Interviewer: The target is an NLP/P60 protein from Pelosinus, possibly a single domain of it: MTIEELIKQVGKPYEQLDSNGKALGCLLPIYLLYPHLPRFDWPDNLGEYMRDMFKKHLQKIELEDIKEGDLLLIRLPFGLVHPAVYIGNDEVIDCMVETSLQKSRLGIYSRIEGVFRCQM

The starting binder is a nanobody, numbered sequentially along its chain: QVQLVESGGGLVQAGGSLRLSCAASGSTSIMDLMGWYRQAPGKQRDFLAVIFVSGFAVYADSVKGRFTISRDNAKNTAYLQMNSLKVEDTAVYYCAATEDPRQLDLYWGQGTQVTVSS

Predicted complex (target, then binder):
Amino acid sequence: MTIEELIKQVGKPYEQLDSNGKALGCLLPIYLLYPHLPRFDWPDNLGEYMRDMFKKHLQKIELEDIKEGDLLLIRLPFGLVHPAVYIGNDEVIDCMVETSLQKSRLGIYSRIEGVFRCQM
Amino acid sequence: QVQLVESGGGLVQAGGSLRLSCAASGSTSIMDLMGWYRQAPGKQRDFLAVIFVSGFAVYADSVKGRFTISRDNAKNTAYLQMNSLKVEDTAVYYCAATEDPRQLDLYWGQGTQVTVSS
């Protein structure tokens, strides 16, 4: 799926599990853009699992080098981790229970934990 | 203005149970996240558990299996059921919550003391 096609998916509902019972949730936009990334059962600590999966399968990128299609891990309260897709112009596509798939300004998030690039 | 009011703390013997409550008032919006921290004297504040408006919960490894977080969305209230309490669970327990998880800022309760005696 291209970035343009991902943007057209805005409004797609949040679902905790995919059709095979694997973890989905906030990972929806990541899997729409990069469907080859591994699927897994919903773990006890999704944030730690996402960190490990991103480190294993993606290249760490400096924030200043971010470009369209890069993935962010964003820190939320309570030590939670939130993934997003950078789409340029200080905007991201992300997904939360309350919003479903949405376009957001990157600047609304207080802390970026890391940026990652898929080489394929 | 949003206020978080904790209740249910107190003195309990090791092996016992307590149930903490945290009621959010003064908001026209439901809290998206509600959760609990604790702080023992001279220690950093430790995360315990957080619950989403959906009912999905995340726990610290140290309390998994002993503590259960729940919420009543109609009352904008979160609960922490604490079982099999140990002396090392002695701390001030703080409720925290937010209407919008995209902001790092949390509302905080004043804290409730839990003391576990041997």
């Amino acid at each position: 799926m291209t970035i343009e096609e991902l943007i057209k998916q805005v409004g797609k509902p949040y679902e905790q599990l995919d059709s095979n019972g694997k973890a989905l949730g906030c990972l929806l936009p990541i899997y729409l853009l990069y469907p080859h990334l591994p699927r897994f059962d919903w773990p006890d600590n999704l944030g730690e699992y996402m960190r490990d999966m991103f480190k294993k399968h993606l290249q760490k990128i400096e924030l200043e080098d971010i470009k369209e299609g890069d993935l962010l891990l964003i820190r939320l309260p309570f030590g939670l981790v939130h993934p997003a897709v950078y789409i340029g112009n200080d905007e991201v596509i992300d997904c939360m229970v309350e919003t479903s798939l949405q376009k957001s300004r990157l600047g609304i998030y207080s802390r970026i934990e890391g940026v990652f690039r898929c080489q394929m | 203005q949003v206020q978080l009011v904790e209740s249910g703390g107190g003195l309990v013997q090791a092996g016992g149970s307590l149930r903490l409550s945290c009621a959010a008032s003064g908001s026209t919006s439901i809290m998206d996240l509600m959760g609990w921290y604790r702080q023992a004297p001279g220690k950093q504040r430790d995360f315990l558990a957080v619950i989403f408006v959906s009912g999905f919960a995340v726990y610290a490894d140290s309390v998994k299996g002993r503590f259960t977080i729940s919420r009543d969305n109609a009352k904008n209230t979160a609960y922490l059921q604490m079982n099999s309490l140990k002396v090392e669970d002695t701390a001030v327990y703080y409720c925290a919550a937010t209407e919008d998880p995209r902001q790092l800022d949390l509302y905080w309760g004043q804290g409730t003391q839990v003391t576990v005696s041997s």

Designer: Every structure and binding effect here is a prediction from computer-built interfaces, not a measurement.

Interviewer: The first trial is R102H, in the binder's CDR3. Does it compromise recognition of the target?

Designer: No, predicted recognition improves. Arg102 lies against the target's Met96, Ile108 and Tyr109. Histidine gives up Met96, keeps Ile108 and Tyr109, and adds a backbone-to-backbone hydrogen bond with the target's Ser110. The compact ring may let the loop settle where the main chains can pair. This variant becomes the parent, the best design so far, on which further mutations are made.

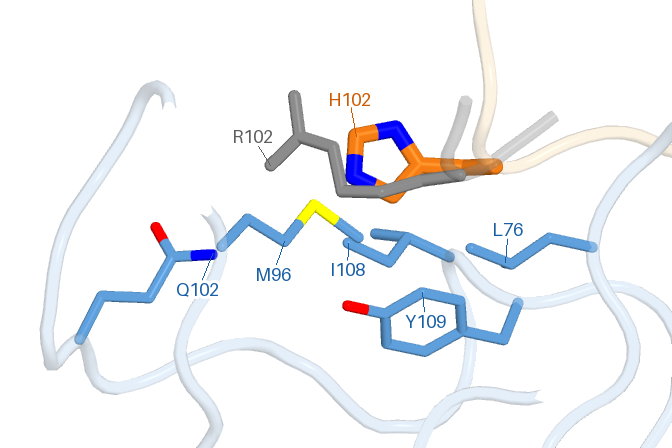
R102H near the target's Leu76, Met96, Gln102, Ile108 and Tyr109, with the old side chain gray, the new one orange and target residues blue. Throughout, dashed lines are the polar contacts of just the one model drawn; the text counts only contacts that most of the models share.

Interviewer: Is the G35L variant, in CDR1, worth synthesizing if my goal is tighter binding?

Designer: No, it is predicted to bind far worse. The binder's Gly35 only grazes the target's Phe78, and with leucine there the complex cannot be placed reliably. Glycine has no side chain, so I infer that leucine takes up room the phenyl ring needs. The parent stands.

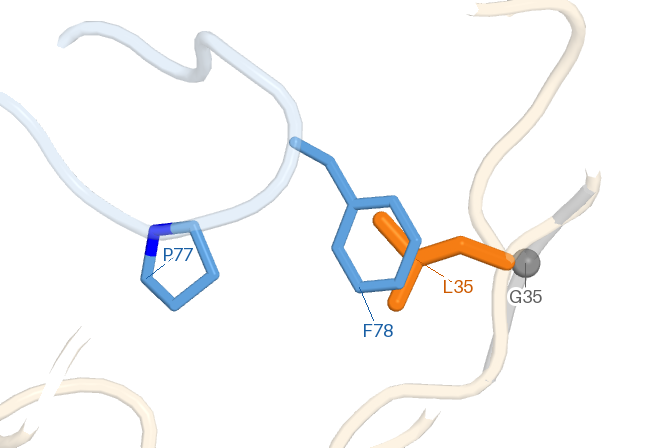
G35L laid onto the parent's pose, with the target's Pro77 and Phe78.

Interviewer: Would you call M31L, also in CDR1, favourable or unfavourable for binding?

Designer: Neither; it looks neutral in the prediction. Neither methionine nor leucine makes lasting contact with the target, so this exchange of hydrophobic side chains has little to act on. Met31 stays.

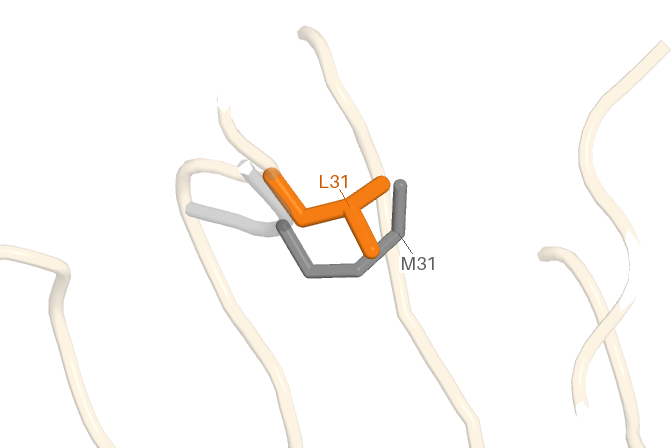
M31L, with no target residue close enough to be drawn.

Interviewer: What's the likely effect of L106Y in CDR3?

Designer: A predicted loss in binding. The binder's Leu106 rests on the target's Pro77 and Phe78, whereas tyrosine reaches only Phe78. A long, flat ring probably follows this nonpolar surface less closely than leucine's branched tip. The mutation is dropped.

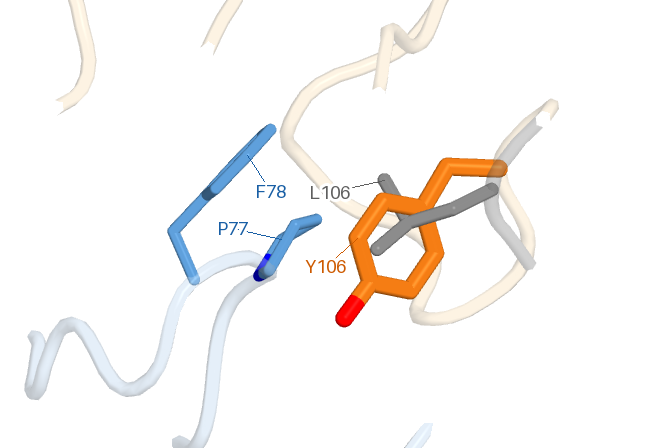
L106Y beside the target's Pro77 and Phe78.

Interviewer: Does H102I, in CDR3, improve binding to the target?

Designer: No, it makes predicted binding worse. Isoleucine still touches the target's Ile108 and Tyr109, but the main-chain hydrogen bond with Ser110 disappears. Arginine lacks that bond too, which suggests that histidine helps position the backbone, and that hydrophobic contact alone cannot replace it. His102 stays.

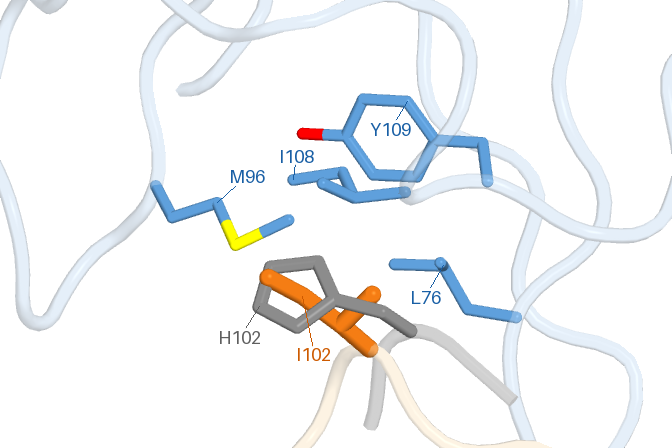
H102I among the target's Leu76, Met96, Ile108 and Tyr109.

Interviewer: Does S54R, in CDR2, compromise recognition?

Designer: No, predicted recognition is about the same. In the parent, Ser54 just brushes the target's Val97 and Glu98. Arginine lies against Glu98, forming a salt bridge and a hydrogen bond involving the backbone. The extra contacts do not explain the flat result, though the cost of shedding water and immobilizing a long side chain can cancel a charge pair's benefit. Serine is retained.

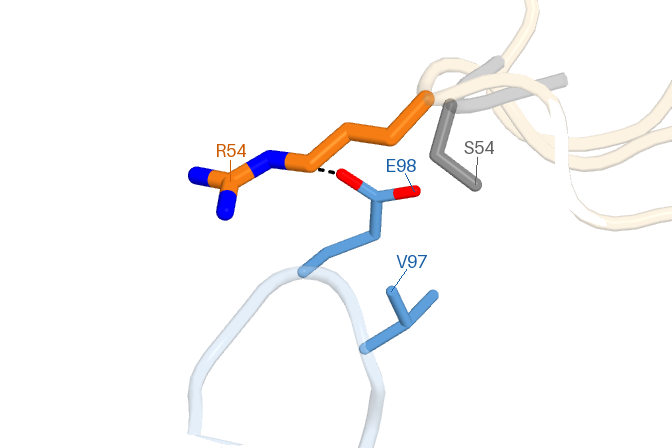
S54R next to the target's Val97 and Glu98.

Interviewer: Would L106E, in CDR3, be worth making for tighter binding?

Designer: No, it is expected to bind much more weakly. Leucine covers the target's Pro77 and Phe78, while the glutamate variant has no dependable binding arrangement. Those nonpolar rings offer a carboxylate little in exchange for the water it would lose, which plausibly accounts for the drop. Leu106 remains.

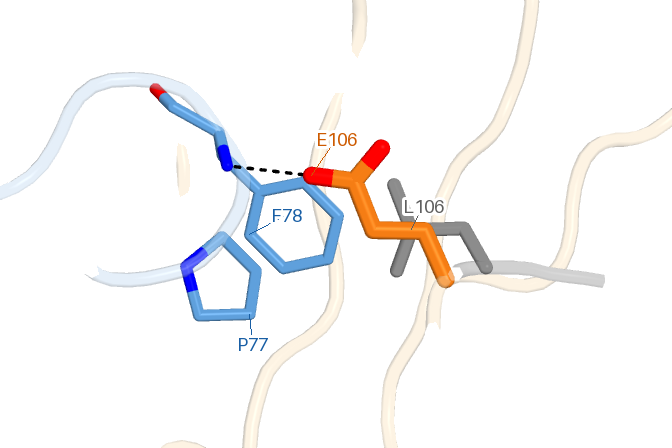
L106E with the target's Pro77 and Phe78.

Interviewer: Is the CDR1 pair S29V and M31L favourable or unfavourable?

Designer: Neither; predicted binding hardly moves. Both binder positions lack consistent target contact before and after, so the added hydrophobicity at 29 finds no partner. Neither mutation is carried forward from this trial.

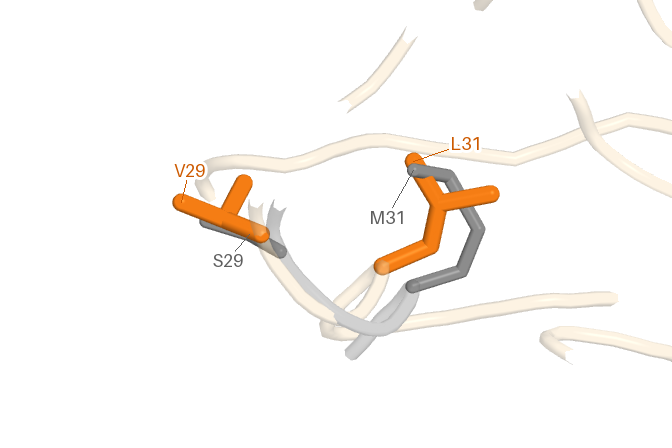
S29V and M31L, with no target residue near enough to be drawn.

Interviewer: What's the likely effect of A97I with L106F, both in CDR3?

Designer: A large predicted loss. In the parent, Ala97 skims the target's Phe78, and Leu106 contacts Pro77 and Phe78. With both enlarged, no trustworthy complex emerges. Crowding around Phe78 is a reasonable guess, but I cannot divide the blame between the mutations. Both are discarded.

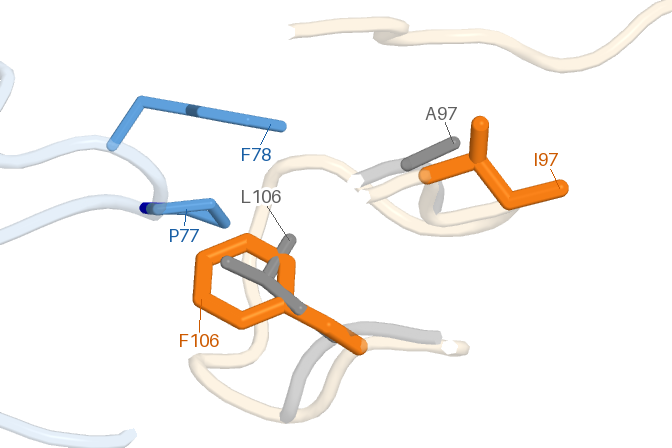
A97I and L106F near the target's Pro77 and Phe78.

Interviewer: Does V50Y in CDR2, together with L106I in CDR3, improve binding?

Designer: No, predicted binding is far worse. The binder's Val50 nestles against the target's Phe78 and Leu80, and Leu106 meets Pro77 and Phe78. The double mutant cannot be positioned with confidence. Tyrosine may be too large for valine's space, and isoleucine moves the branch point at 106, but this trial cannot separate those effects. The parent is unchanged.

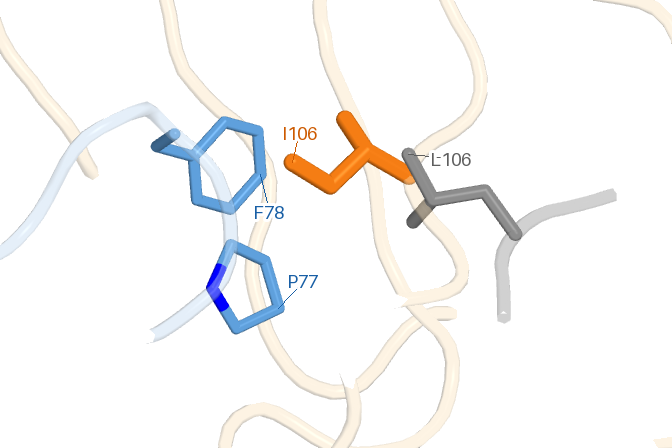
L106I from the double mutant, with the target's Pro77 and Phe78.

Interviewer: Does F52Y, in CDR2, compromise recognition?

Designer: No, recognition is essentially unaffected in the prediction. The binder's Phe52 touches the target's Leu80 and Glu98, and tyrosine keeps only Leu80. The ring's contact with Leu80 may be what matters, with the hydroxyl adding no evident benefit. Phe52 stays.

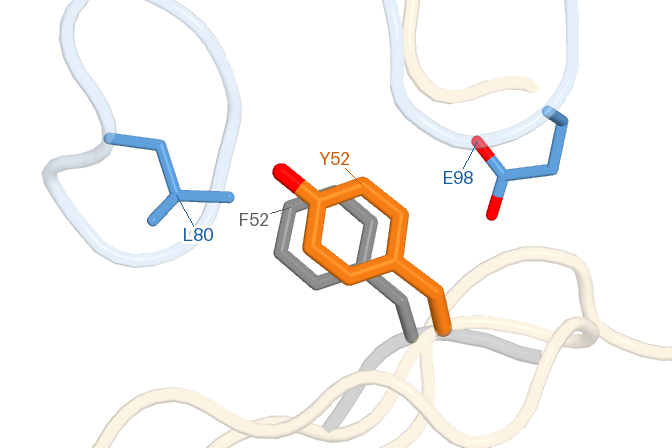
F52Y with the target's Leu80 and Glu98.

Interviewer: Is P101T, in CDR3, worth synthesizing for tighter binding?

Designer: Yes, it is predicted to bind better. In the parent, Pro101 makes only glancing contact with the target's Leu76 and Pro77, whereas threonine sits against Leu76. Elsewhere, the binder's Asp32 is no longer close to the target's similarly charged Glu98. Removing proline's backbone constraint may allow closer packing, and reduced repulsion could also help. This is the new parent.

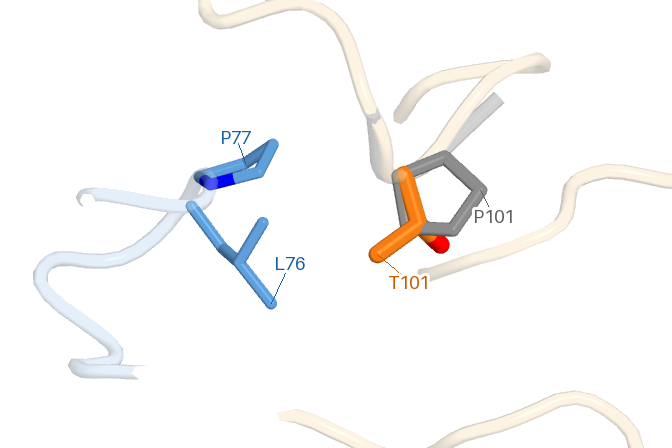
P101T beside the target's Leu76 and Pro77.

Interviewer: Is V50T in CDR2, combined with L104R in CDR3, favourable or unfavourable?

Designer: Unfavourable, as predicted. Threonine, shaped much like valine, keeps contact with the target's Phe78 and Leu80. Leu104 lies across the target's Arg75, Leu76, Pro77 and Arg111, but arginine instead touches Ser110 and brings its positive charge near Arg111.

The binder's His102 and Gln103 also lose their hydrogen bonds to the target's Ser110 and Ile108 backbone, and Phe52 leaves the target's Glu98. New contacts, from the binder's Leu33 to Leu80 and Phe56 to Trp42, apparently fail to compensate. Repulsion and a displaced CDR3 are plausible causes, though neither mutation is isolated. Both are dropped.

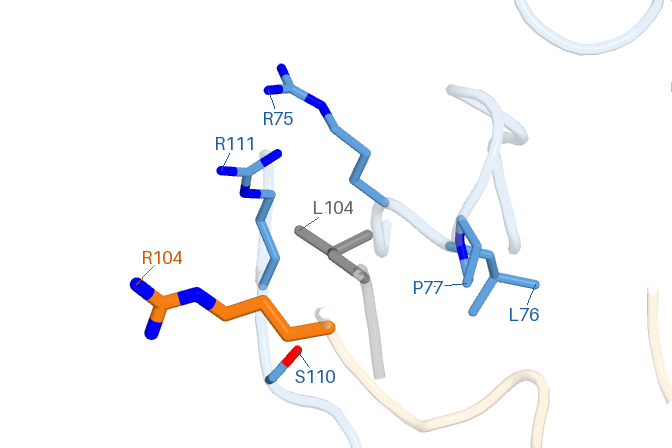
L104R with the target's Arg75, Leu76, Pro77, Ser110 and Arg111.

Interviewer: What's the likely effect of L106I alone?

Designer: A loss in predicted binding. In the current parent, this CDR3 leucine contacts the target's Phe78, while isoleucine contacts Pro77 instead. The two are equally large and similarly hydrophobic, so shape seems to matter, as it may with tyrosine. The loss is smaller than with V50Y alongside, hinting that V50Y contributes there, although the parents differ. Leucine is kept.

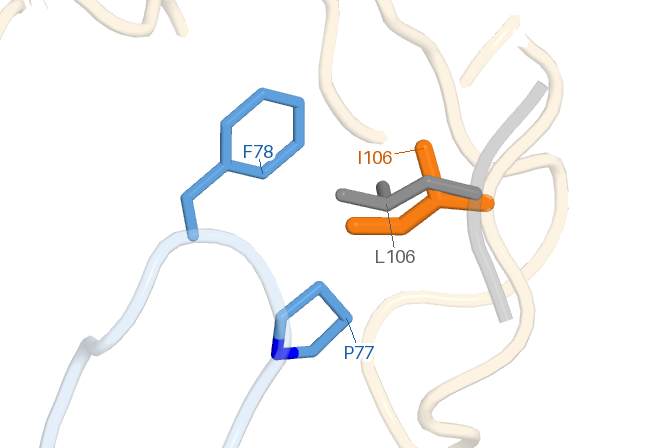
L106I against the target's Pro77 and Phe78.

Interviewer: Does V50R, in CDR2, improve binding?

Designer: No, it makes predicted binding much worse. Valine fits against the target's Phe78 and Leu80, and with arginine there is no credible bound arrangement to inspect. A long, charged side chain is presumably hard to accommodate against these hydrophobic residues. Val50 stays.

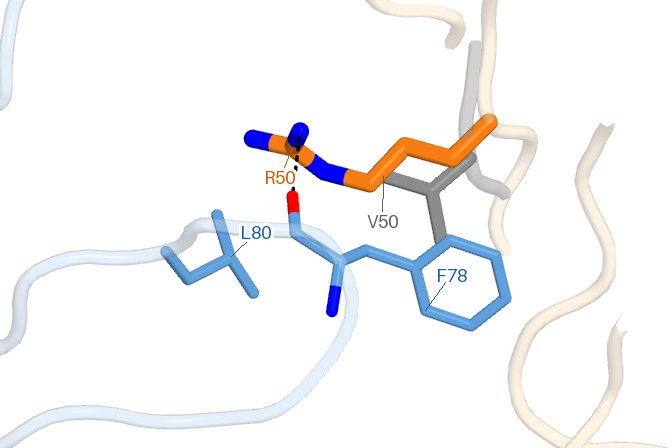
V50R near the target's Phe78 and Leu80.

Interviewer: Do S29V in CDR1 and T101I in CDR3 together compromise recognition?

Designer: No, recognition is predicted to improve. Position 29 has no persistent target contact with either side chain. At 101, isoleucine keeps threonine's contact with the target's Leu76 and also reaches Met96. It retains the branching near the backbone while replacing a hydroxyl with hydrocarbon, which suits those nonpolar partners. That makes T101I the likelier contributor, especially as S29V with M31L is neutral, but it is not tested alone. Both mutations enter the parent.

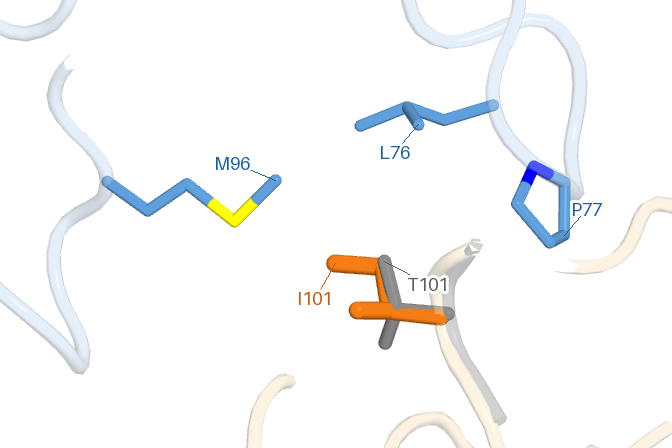
T101I with the target's Leu76, Pro77 and Met96.

Interviewer: Is the CDR1 variant with L33G and G35A worth making for tighter binding?

Designer: No, it is expected to bind worse. Leu33 covers the target's Pro77 and Phe78, while glycine scarcely reaches Phe78. Alanine at 35 turns a faint contact with Phe78 into real packing, and the binder's Phe52 and Thr98 also meet that ring. However, Val50 loses the target's Leu80, and Phe52 loses Val97 and Glu98. The interface seems to rearrange around Phe78 at the expense of other contacts, though I cannot assign that to either mutation. Neither is kept.

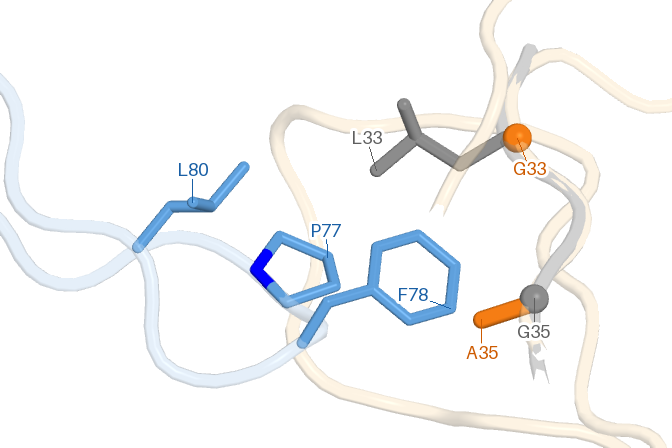
L33G and G35A with the target's Pro77, Phe78 and Leu80.

Interviewer: Which design is best overall?

Designer: The one carrying S29V, P101I and R102H relative to the start. Its predicted binding is far better than the starting nanobody's, and its interface is modelled with confidence: QVQLVESGGGLVQAGGSLRLSCAASGSTVIMDLMGWYRQAPGKQRDFLAVIFVSGFAVYADSVKGRFTISRDNAKNTAYLQMNSLKVEDTAVYYCAATEDIHQLDLYWGQGTQVTVSS

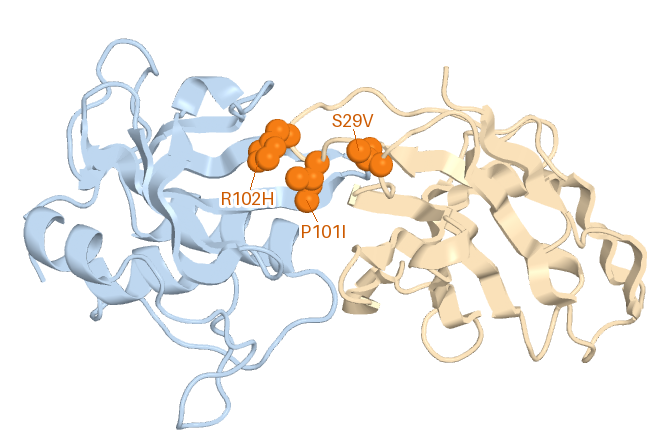
The whole final complex, with the target pale blue, the binder pale orange and the side chains that differ from the start as orange spheres.

Interviewer: What does this target want from a binder?

Designer: The predictions favour a close-fitting hydrophobic cradle for the target's Phe78, formed by the binder's Leu33, Tyr37, Phe47, Val50, Ala96 and Leu106. They favour leucine specifically at 106 and small residues at 35, 50 and probably 97. The target's Leu80 is covered by the binder's Val50, Val58 and an aromatic ring at 52.

Along CDR3, they favour isoleucine at 101 against the target's Leu76 and Met96, and histidine at 102 against Ile108 and Tyr109, with a backbone hydrogen bond to Ser110. Leucine at 104 appears to suit the target's Arg75, Leu76, Pro77 and Arg111.

The binder's Ser54 hydrogen-bonds to the target's Glu98, and its Lys64 pairs with the target's Asp44, but adding a salt bridge from 54 brings no predicted gain. Binder positions 29 and 31 seem to matter little. What the predictions argue against is extra bulk or charge around the target's Phe78 and, less certainly, stripping away the binder's Leu33 or placing a positive charge beside the target's Arg111.